A nanobody against a MarR-type helix-turn-helix protein

The starting design is a 117-residue nanobody that sits against strands and neighbouring loops of its target, an HTH marR-type domain-containing protein from Chloroflexota.

Starting nanobody: QVQLVESGGGLVQPGGSLRLSCAASRSISNFRHMGWYRQAPGKERESVASHFKYSGDLYADSVKGRFTISRDNAKNTVYLQMNSLKPEDTAVYYCTTWDSYYFERSWGQGTQVTVSS

Target: MDEKWTFITNHGLVLSHIAQNPKITAREIALTVGITERTTHKIITDLEQSNYISKTRIGRRNIYEVNFRNYLRHPSKKDIEVSSILQALNVTIDNSDSNDSKYASA

Co-folded model of the target and the binder:
């Protein structure tokens, strides 16, 4: 019962909820993912330190922006953008097609 | 980087209204976060209103019910409708966007709003 596995880690689940709702609170994430608020804050810190999210404060609320173009961390998958996982988790992925795709080579 | 140009600021009496505009140098239809910040003299820049493409709007408590953020994709413009203005709303107002593709924020140059008798 306590021994289970999932295809998506808690880091992936937290990131997906942030991507869907940049205004989401740590408490809401914790309830939805089924982890503690303390674990949620650690995961958010991990994601920020690895440049998957940027956190800004608006009043008493944290607002998140997601770096959709950052890569997966495992060496065997380092050429895959995190947006691919997020899209599989039903996050809508926007592309800037008028300007940015032509200049994305760097 | 997107270029943002604010307009519509000015001097207005307490209780009055202004509409700020923010014109973007490229399409805004795919921006996930657009917003307005303000900075009063001697204070830190603070968020006023944010529009999140898939999760609605967020307002600072001090402006909730008085200010409305909106967008017009055809005009490539974001608006801030400011009603029931107070002297405390006096500030330079900045338009901002988050560019998810480059993972960076862009700022406009600001427009002055002054609310005084």
């Amino acid at each position: 019962m306590d021994e289970k596995w999932t295809f998506i880690t808690n880091h992936g689940l937290v990131l997906s909820h942030i991507a869907q709702n940049p205004k989401i609170t740590a408490r809401e994430i914790a309830l939805t993912v089924g982890i503690t608020e303390r674990t949620t804050h650690k995961i958010i810190t991990d994601l920020e330190q690895s440049n998957y999210i940027s956190k800004t404060r608006i009043g008493r609320r944290n607002i998140y922006e997601v770096n959709f173009r950052n890569y997966l961390r495992h060496p065997s998958k380092k050429d895959i953008e995190v947006s691919s996982i997020l899209q599989a988790l039903n996050v809508t992925i926007d592309n800037s097609d008028s300007n940015d795709s032509k200049y994305a080579s760097a | 980087q997107v270029q943002l140009v604010e307009s519509g600021g000015g001097l207005v009496q307490p209780g009055g209204s202004l509409r700020l505009s923010c014109a973007a140098s490229r399409s805004i239809s795919n921006f996930r976060h657009m917003g307005w910040y303000r900075q009063a003299p001697g204070k830190e820049r603070e968020s006023v209103a944010s529009h999140f493409k898939y999760s609605g709007d967020l307002y600072a408590d001090s402006v909730k019910g008085r200010f409305t953020i909106s967008r017009d994709n055809a005009k490539n413009t974001v608006y801030l409708q400011m009603n029931s203005l107070k002297p405390e709303d006096t500030a330079v107002y900045y338009c901002t966007t988050w560019d998810s593709y480059y993972f960076e924020r862009s700022w406009g140059q600001g427009t002055q709003v002054t609310v005084s008798s």

The structures here are computed, and every effect on binding is a prediction from the modelled interface, not a measurement.

In CDR1, the binder's R32 forms a salt bridge with target D94, and H33 hydrogen-bonds to target E65. In CDR2, F52 and L58 lie against target K23 and I63, while K53 and Y54 reach target D94. CDR3 sets W98 and F103 against target S54 and E65, and Y101 against target R69. Each round mutates the binder that is the running best at the time.

Suppose N30K/W98N were present: would the nanobody bind more poorly? Yes, it is predicted to. N30 had hydrogen-bonded to the backbone of target N95, and W98 had covered target S54 and E65. The variant cannot be placed reliably, so its contacts are unknown and neither mutation can be singled out.

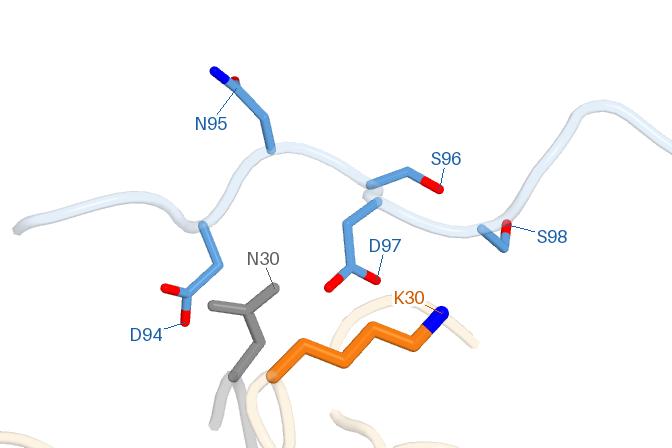
N30K beside target D94, N95 and S96, with the old side chain gray, the new one orange and target residues blue. Here and below, any dashes link polar atoms that lie close in one sampled model; the discussion ignores those that don't recur across predictions.

How does H33R/W98V change binding? It sharply erodes predicted binding, and the start remains the running best. Both original residues touch target E65, so changing them together may undermine that patch, though there is no dependable pose to confirm it.

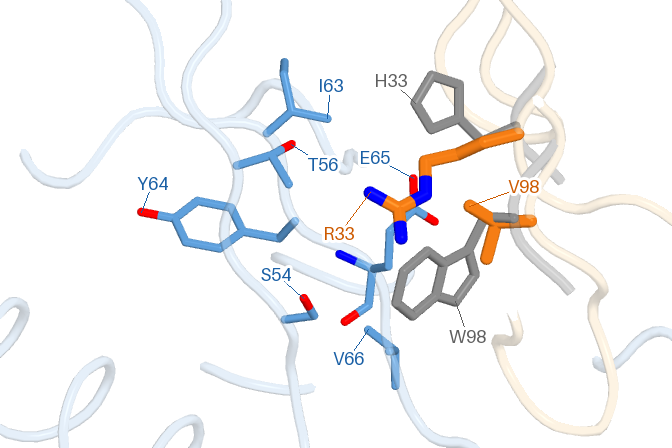
H33R/W98V laid onto the earlier pose, near target S54, T56 and E65.

What is the effect of S100V? Favourable: computed binding improves, and this becomes the running best. Serine only grazes target V66 through R69, and valine just as lightly brushes target F68, R69, S96 and D97. Such faint contacts do not explain the gain.

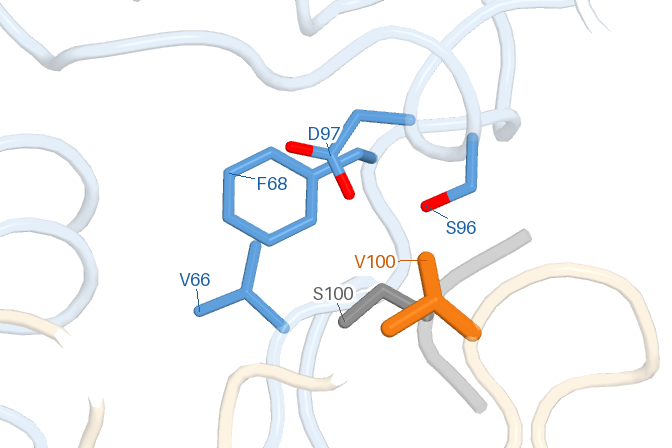
S100V with target V66, F68, S96 and D97.

Would S55I/Y102P make a poorer binder? Yes, in the prediction, so the pair is dropped. S55 hydrogen-bonds to the backbone of target Q20 and, through its own backbone, to target K23. Isoleucine instead leans on target K23 and I63, and the nanobody shifts, breaking the hydrogen bond from its H33 to target E65. Binder position 102 has no lasting contact in either form.

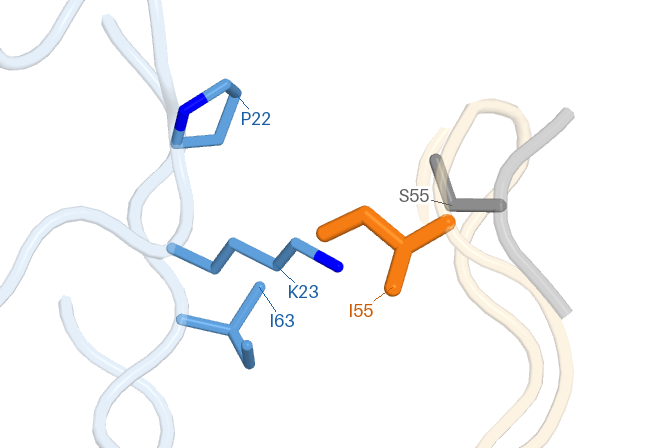
S55I near target P22, K23 and I63, with the old binder laid onto the new pose.

What does S55D/Y101S do to binding? Modelled binding falls steeply, and no trustworthy pose emerges. The pair puts a charge where S55 bonded to target Q20 and K23, and removes the ring that rested on target R69. Either could be responsible.

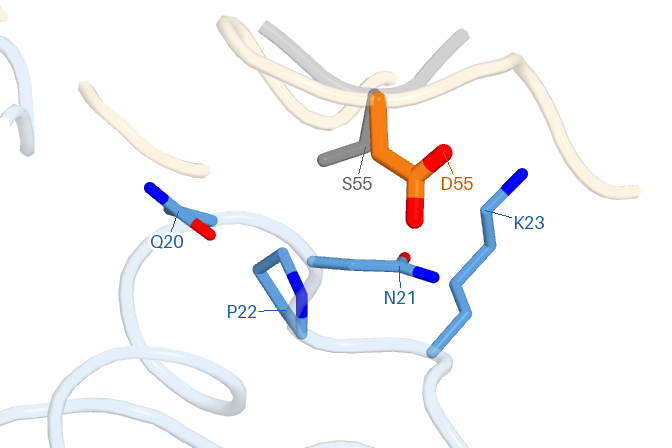
S55D laid onto the earlier pose, beside target Q20 through K23.

How should we characterise F103Y? Strongly unfavourable: predicted binding suffers badly. F103 nestles among target N51, I53, S54, E65, V66 and N67. Tyrosine adds only a hydroxyl, yet the variant has no convincing placement, which suggests the site lacks room or a partner for that polar group.

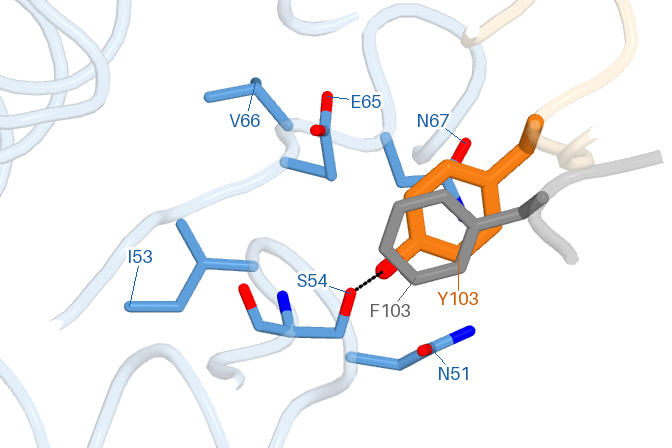
F103Y among target N51, I53, S54, E65, V66 and N67.

Suppose Y102P came alone: would binding be poorer? No, it is expected to be about as good, and the running best stays unchanged. Neither residue holds onto the target. Nearby, binder V100 settles against target R69 while F103 loses touch with target N51.

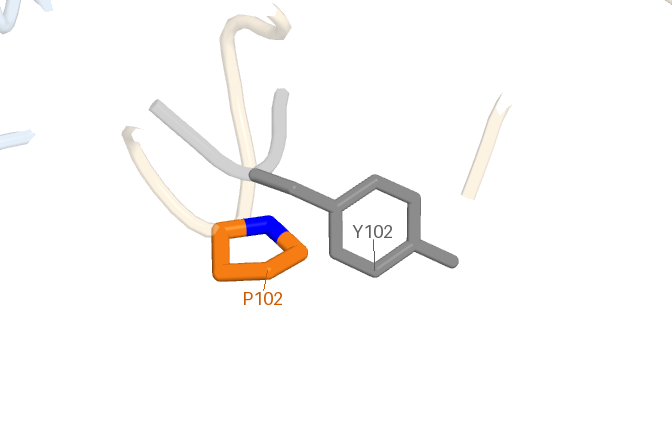
Y102P, with no target residue close enough to be drawn.

How does S55I alone change binding? It erodes computed binding and is set aside. The hydrogen bonds to target Q20 and K23 give way to packing against target I63, the pose shifts, and binder H33 again loses its hydrogen bond to target E65. This points to S55I as the costly half of S55I/Y102P.

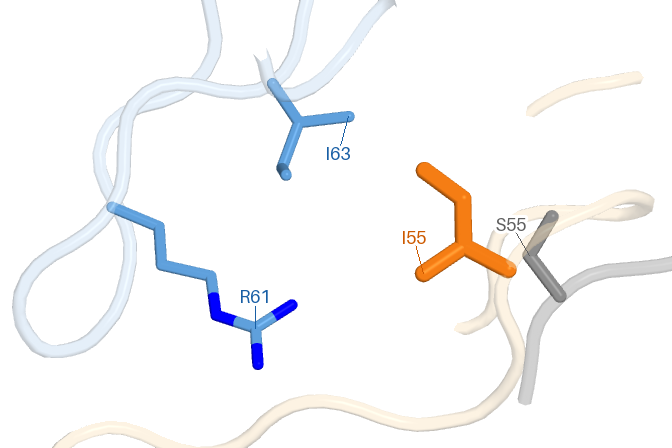
S55I near target R61 and I63, with the old binder laid onto the new pose.

What effect does H33R have by itself? An unfavourable one: predicted binding suffers. Arginine trades histidine's hydrogen bond to target E65 for a salt bridge and reaches target I63. Binder G56 gains a backbone hydrogen bond to target K23, but S55 loses its bonds to target Q20 and K23. Accommodating the longer side chain may cost more than the charge pair returns.

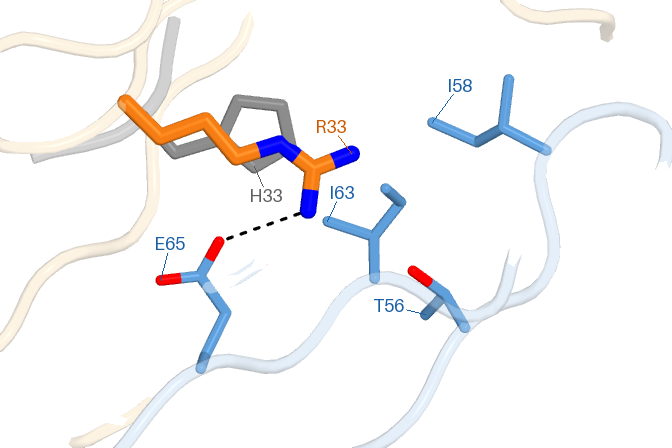
H33R with target T56, I58, I63 and E65.

With F103V, would the nanobody be a poorer binder? Yes, far poorer by prediction, with no reliable pose. Valine is hydrophobic but short and branched, and probably cannot span the space that the ring fills between target I53 and V66.

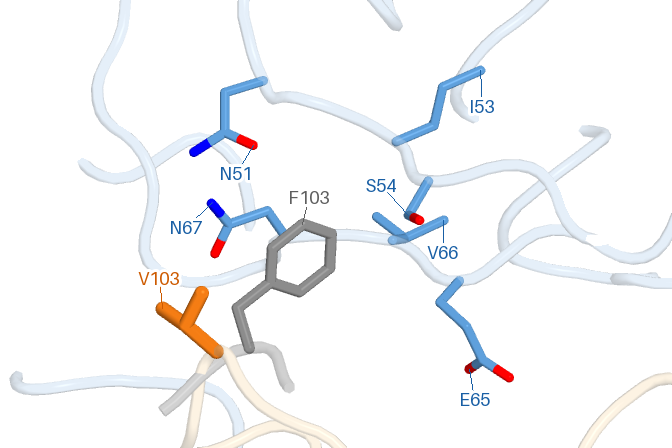
F103V laid onto the earlier pose, among target I53, S54, E65 and V66.

What does R32H do to binding? It greatly weakens modelled binding. In the running best, R32 lies against target F68, hydrogen-bonds to the backbone of target T92 and pairs with target D97. Histidine is shorter and mostly uncharged, so it plausibly cannot do the same, although its placement is uncertain.

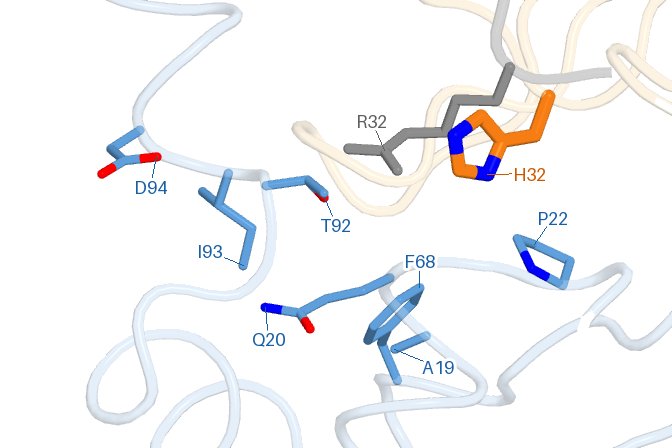
R32H near target A19, F68, T92 and D94.

What is the effect of K53G/S55T? Very unfavourable: computed binding drops a long way. Glycine cannot keep lysine's salt bridge to target D94, and threonine adds a methyl group near target Q20 and K23. The variant finds no settled pose, and the two effects cannot be separated.

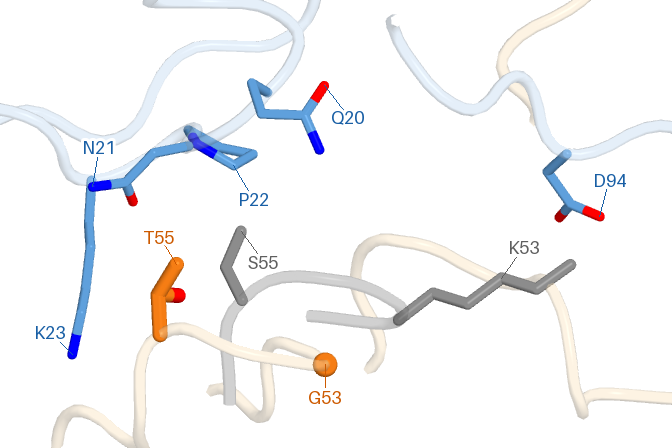
K53G/S55T with target Q20, P22, K23 and D94.

Suppose the binder carried W98L/Y102P: would it bind more poorly? No, it is predicted to bind better, and both mutations join the running best. Leucine keeps tryptophan's contacts with target S54 and E65, while proline has no steady partner. The pose shifts: binder H33 leaves target E65, and R32 leaves the backbone of target T92 for a salt bridge with target E65 and a hydrogen bond to the backbone of target V66. Since Y102P alone is neutral, the smaller leucine likely permits this rearrangement, perhaps with help from the proline.

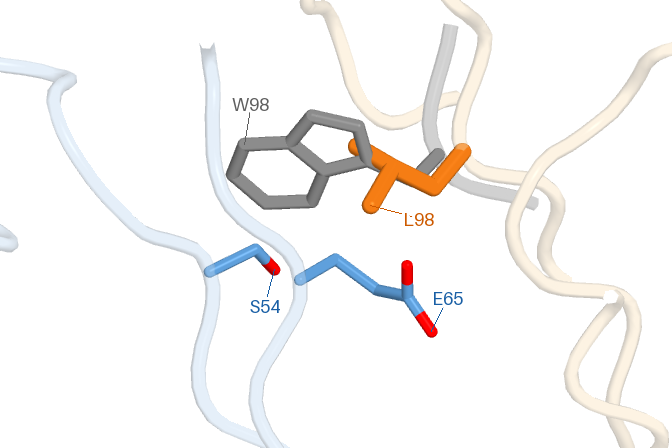
W98L against target S54 and E65, with the old binder laid onto the new pose.

How does L58D/V100S change binding? It boosts predicted binding, and both are carried forward, restoring the original S100. Aspartate keeps leucine's contacts with target I58 and I63 and adds a salt bridge to target R61. Binder position 100 loses its faint contacts, R32 lets go of target D97, and S47 parts from target I58. The new charge pair is a plausible cause, but L58D is not tested alone.

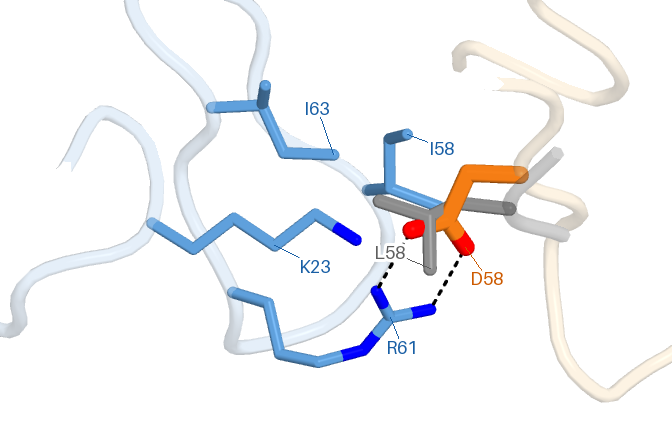
L58D with target K23, I58, R61 and I63.

How should we characterise H33G/Y54N? Strongly unfavourable: modelled binding deteriorates sharply, leaving no credible pose. H33 now only skims target T56, and Y54 rests on target S96. These modest contacts hardly explain so large a loss, though glycine might also loosen CDR1.

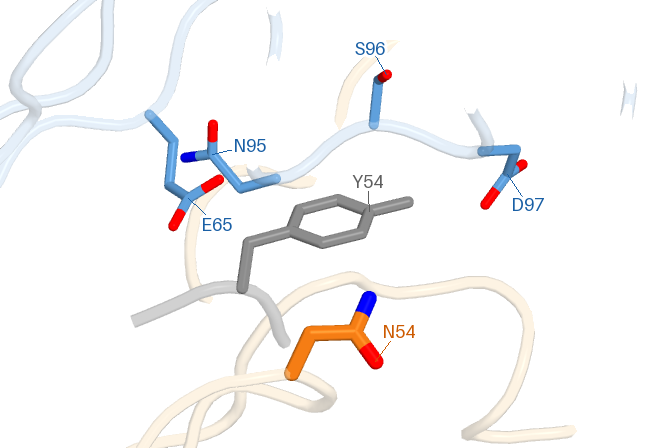
Y54N laid onto the earlier pose, near target E65, N95, S96 and D97.

Would S55I make the present running best a poorer binder? No, a better one by prediction, and it is kept. In this pose S55 merely brushes target P22, K23 and I63, whereas isoleucine packs against target P22. The mutation that hurt earlier probably helps here because serine no longer has hydrogen bonds to lose.

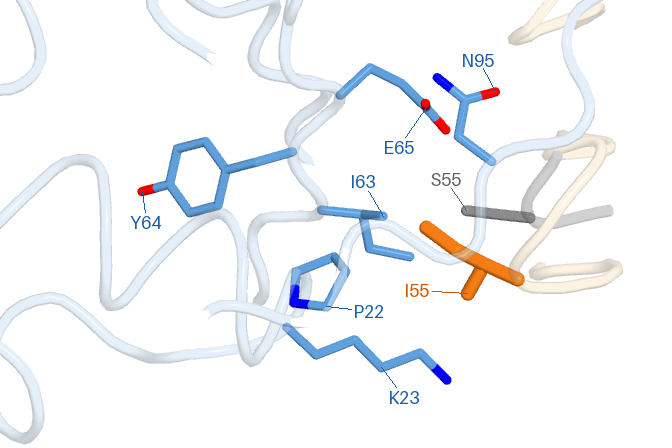
S55I with target P22, K23 and I63.

What does F103N do to binding? It severely erodes computed binding, and the variant cannot be positioned with confidence. F103 still lies among target I53, S54, E65, V66 and N67, with its backbone hydrogen-bonded to target N51. A small polar amide presumably cannot replace that broad nonpolar surface.

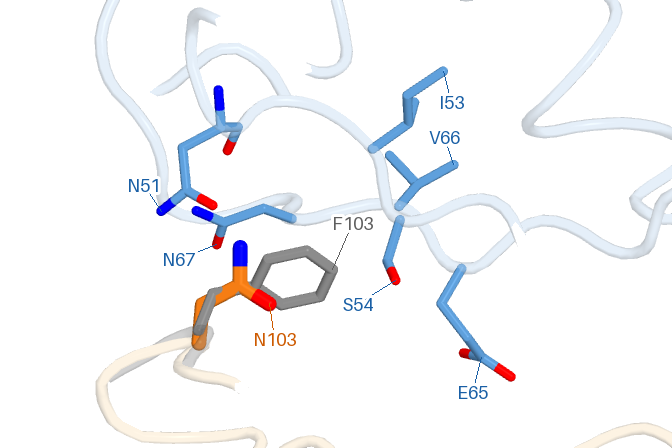
F103N laid onto the earlier pose, among target N51, I53, E65 and V66.

What is the effect of N30F/Y101F? Neutral: predicted binding is essentially unaltered, and the pair is not kept. Binder position 30 goes from grazing target D100 to resting on target K102. F101 keeps tyrosine's contact with target R69 and adds packing and a backbone hydrogen bond to target Y103. Extra contacts need not make a better design.

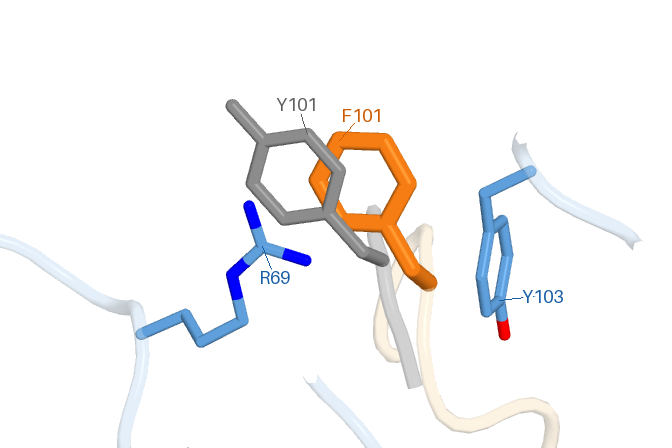
Y101F with target R69 and Y103.

The best design overall is the start plus S55I/L58D/W98L/Y102P. It has a confidently modelled interface and is predicted to bind far better than the start.

Its sequence: QVQLVESGGGLVQPGGSLRLSCAASRSISNFRHMGWYRQAPGKERESVASHFKYIGDDYADSVKGRFTISRDNAKNTVYLQMNSLKPEDTAVYYCTTLDSYPFERSWGQGTQVTVSS

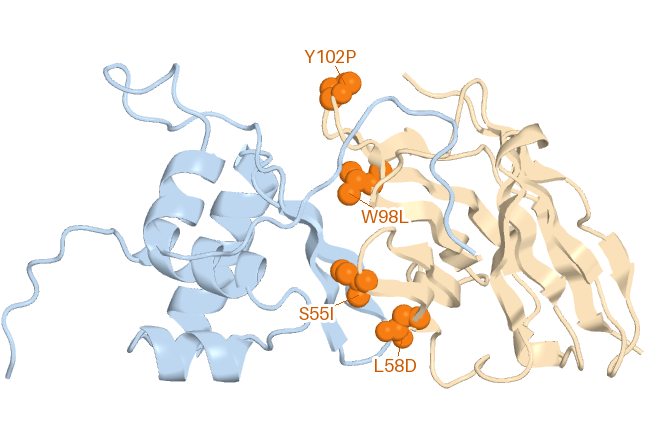
The whole final complex, with the target pale blue, the binder pale orange and the side chains that differ from the start as orange spheres.

The predictions favor a binder centred on the target's strands around S54, I63 and E65. The clearest preference is phenylalanine at binder position 103, where tyrosine, valine and asparagine all fare far worse. Binder position 32 favors a long, positive arginine, which ends up pairing with target E65, and a medium-sized hydrophobic leucine suits position 98 beside target S54 and E65.

Around that centre, the best design lays the ring of F52 over target T56, I63 and E65, sets an acidic D58 opposite target R61, hydrogen-bonds Y54 to target D97, and keeps an aromatic residue at 101 against target R69. Binder position 55 depends on the pose: serine is favored while it hydrogen-bonds to target Q20 and K23, and isoleucine once those bonds are gone and target P22 is within reach. Binder position 102 accepts proline.

The predictions argue against replacing the binder's F103, shortening its R32 or putting arginine at 33. They also suggest caution about stripping down its H33, K53, Y54 or Y101, or using asparagine or valine at 98, although those changes appear only in pairs.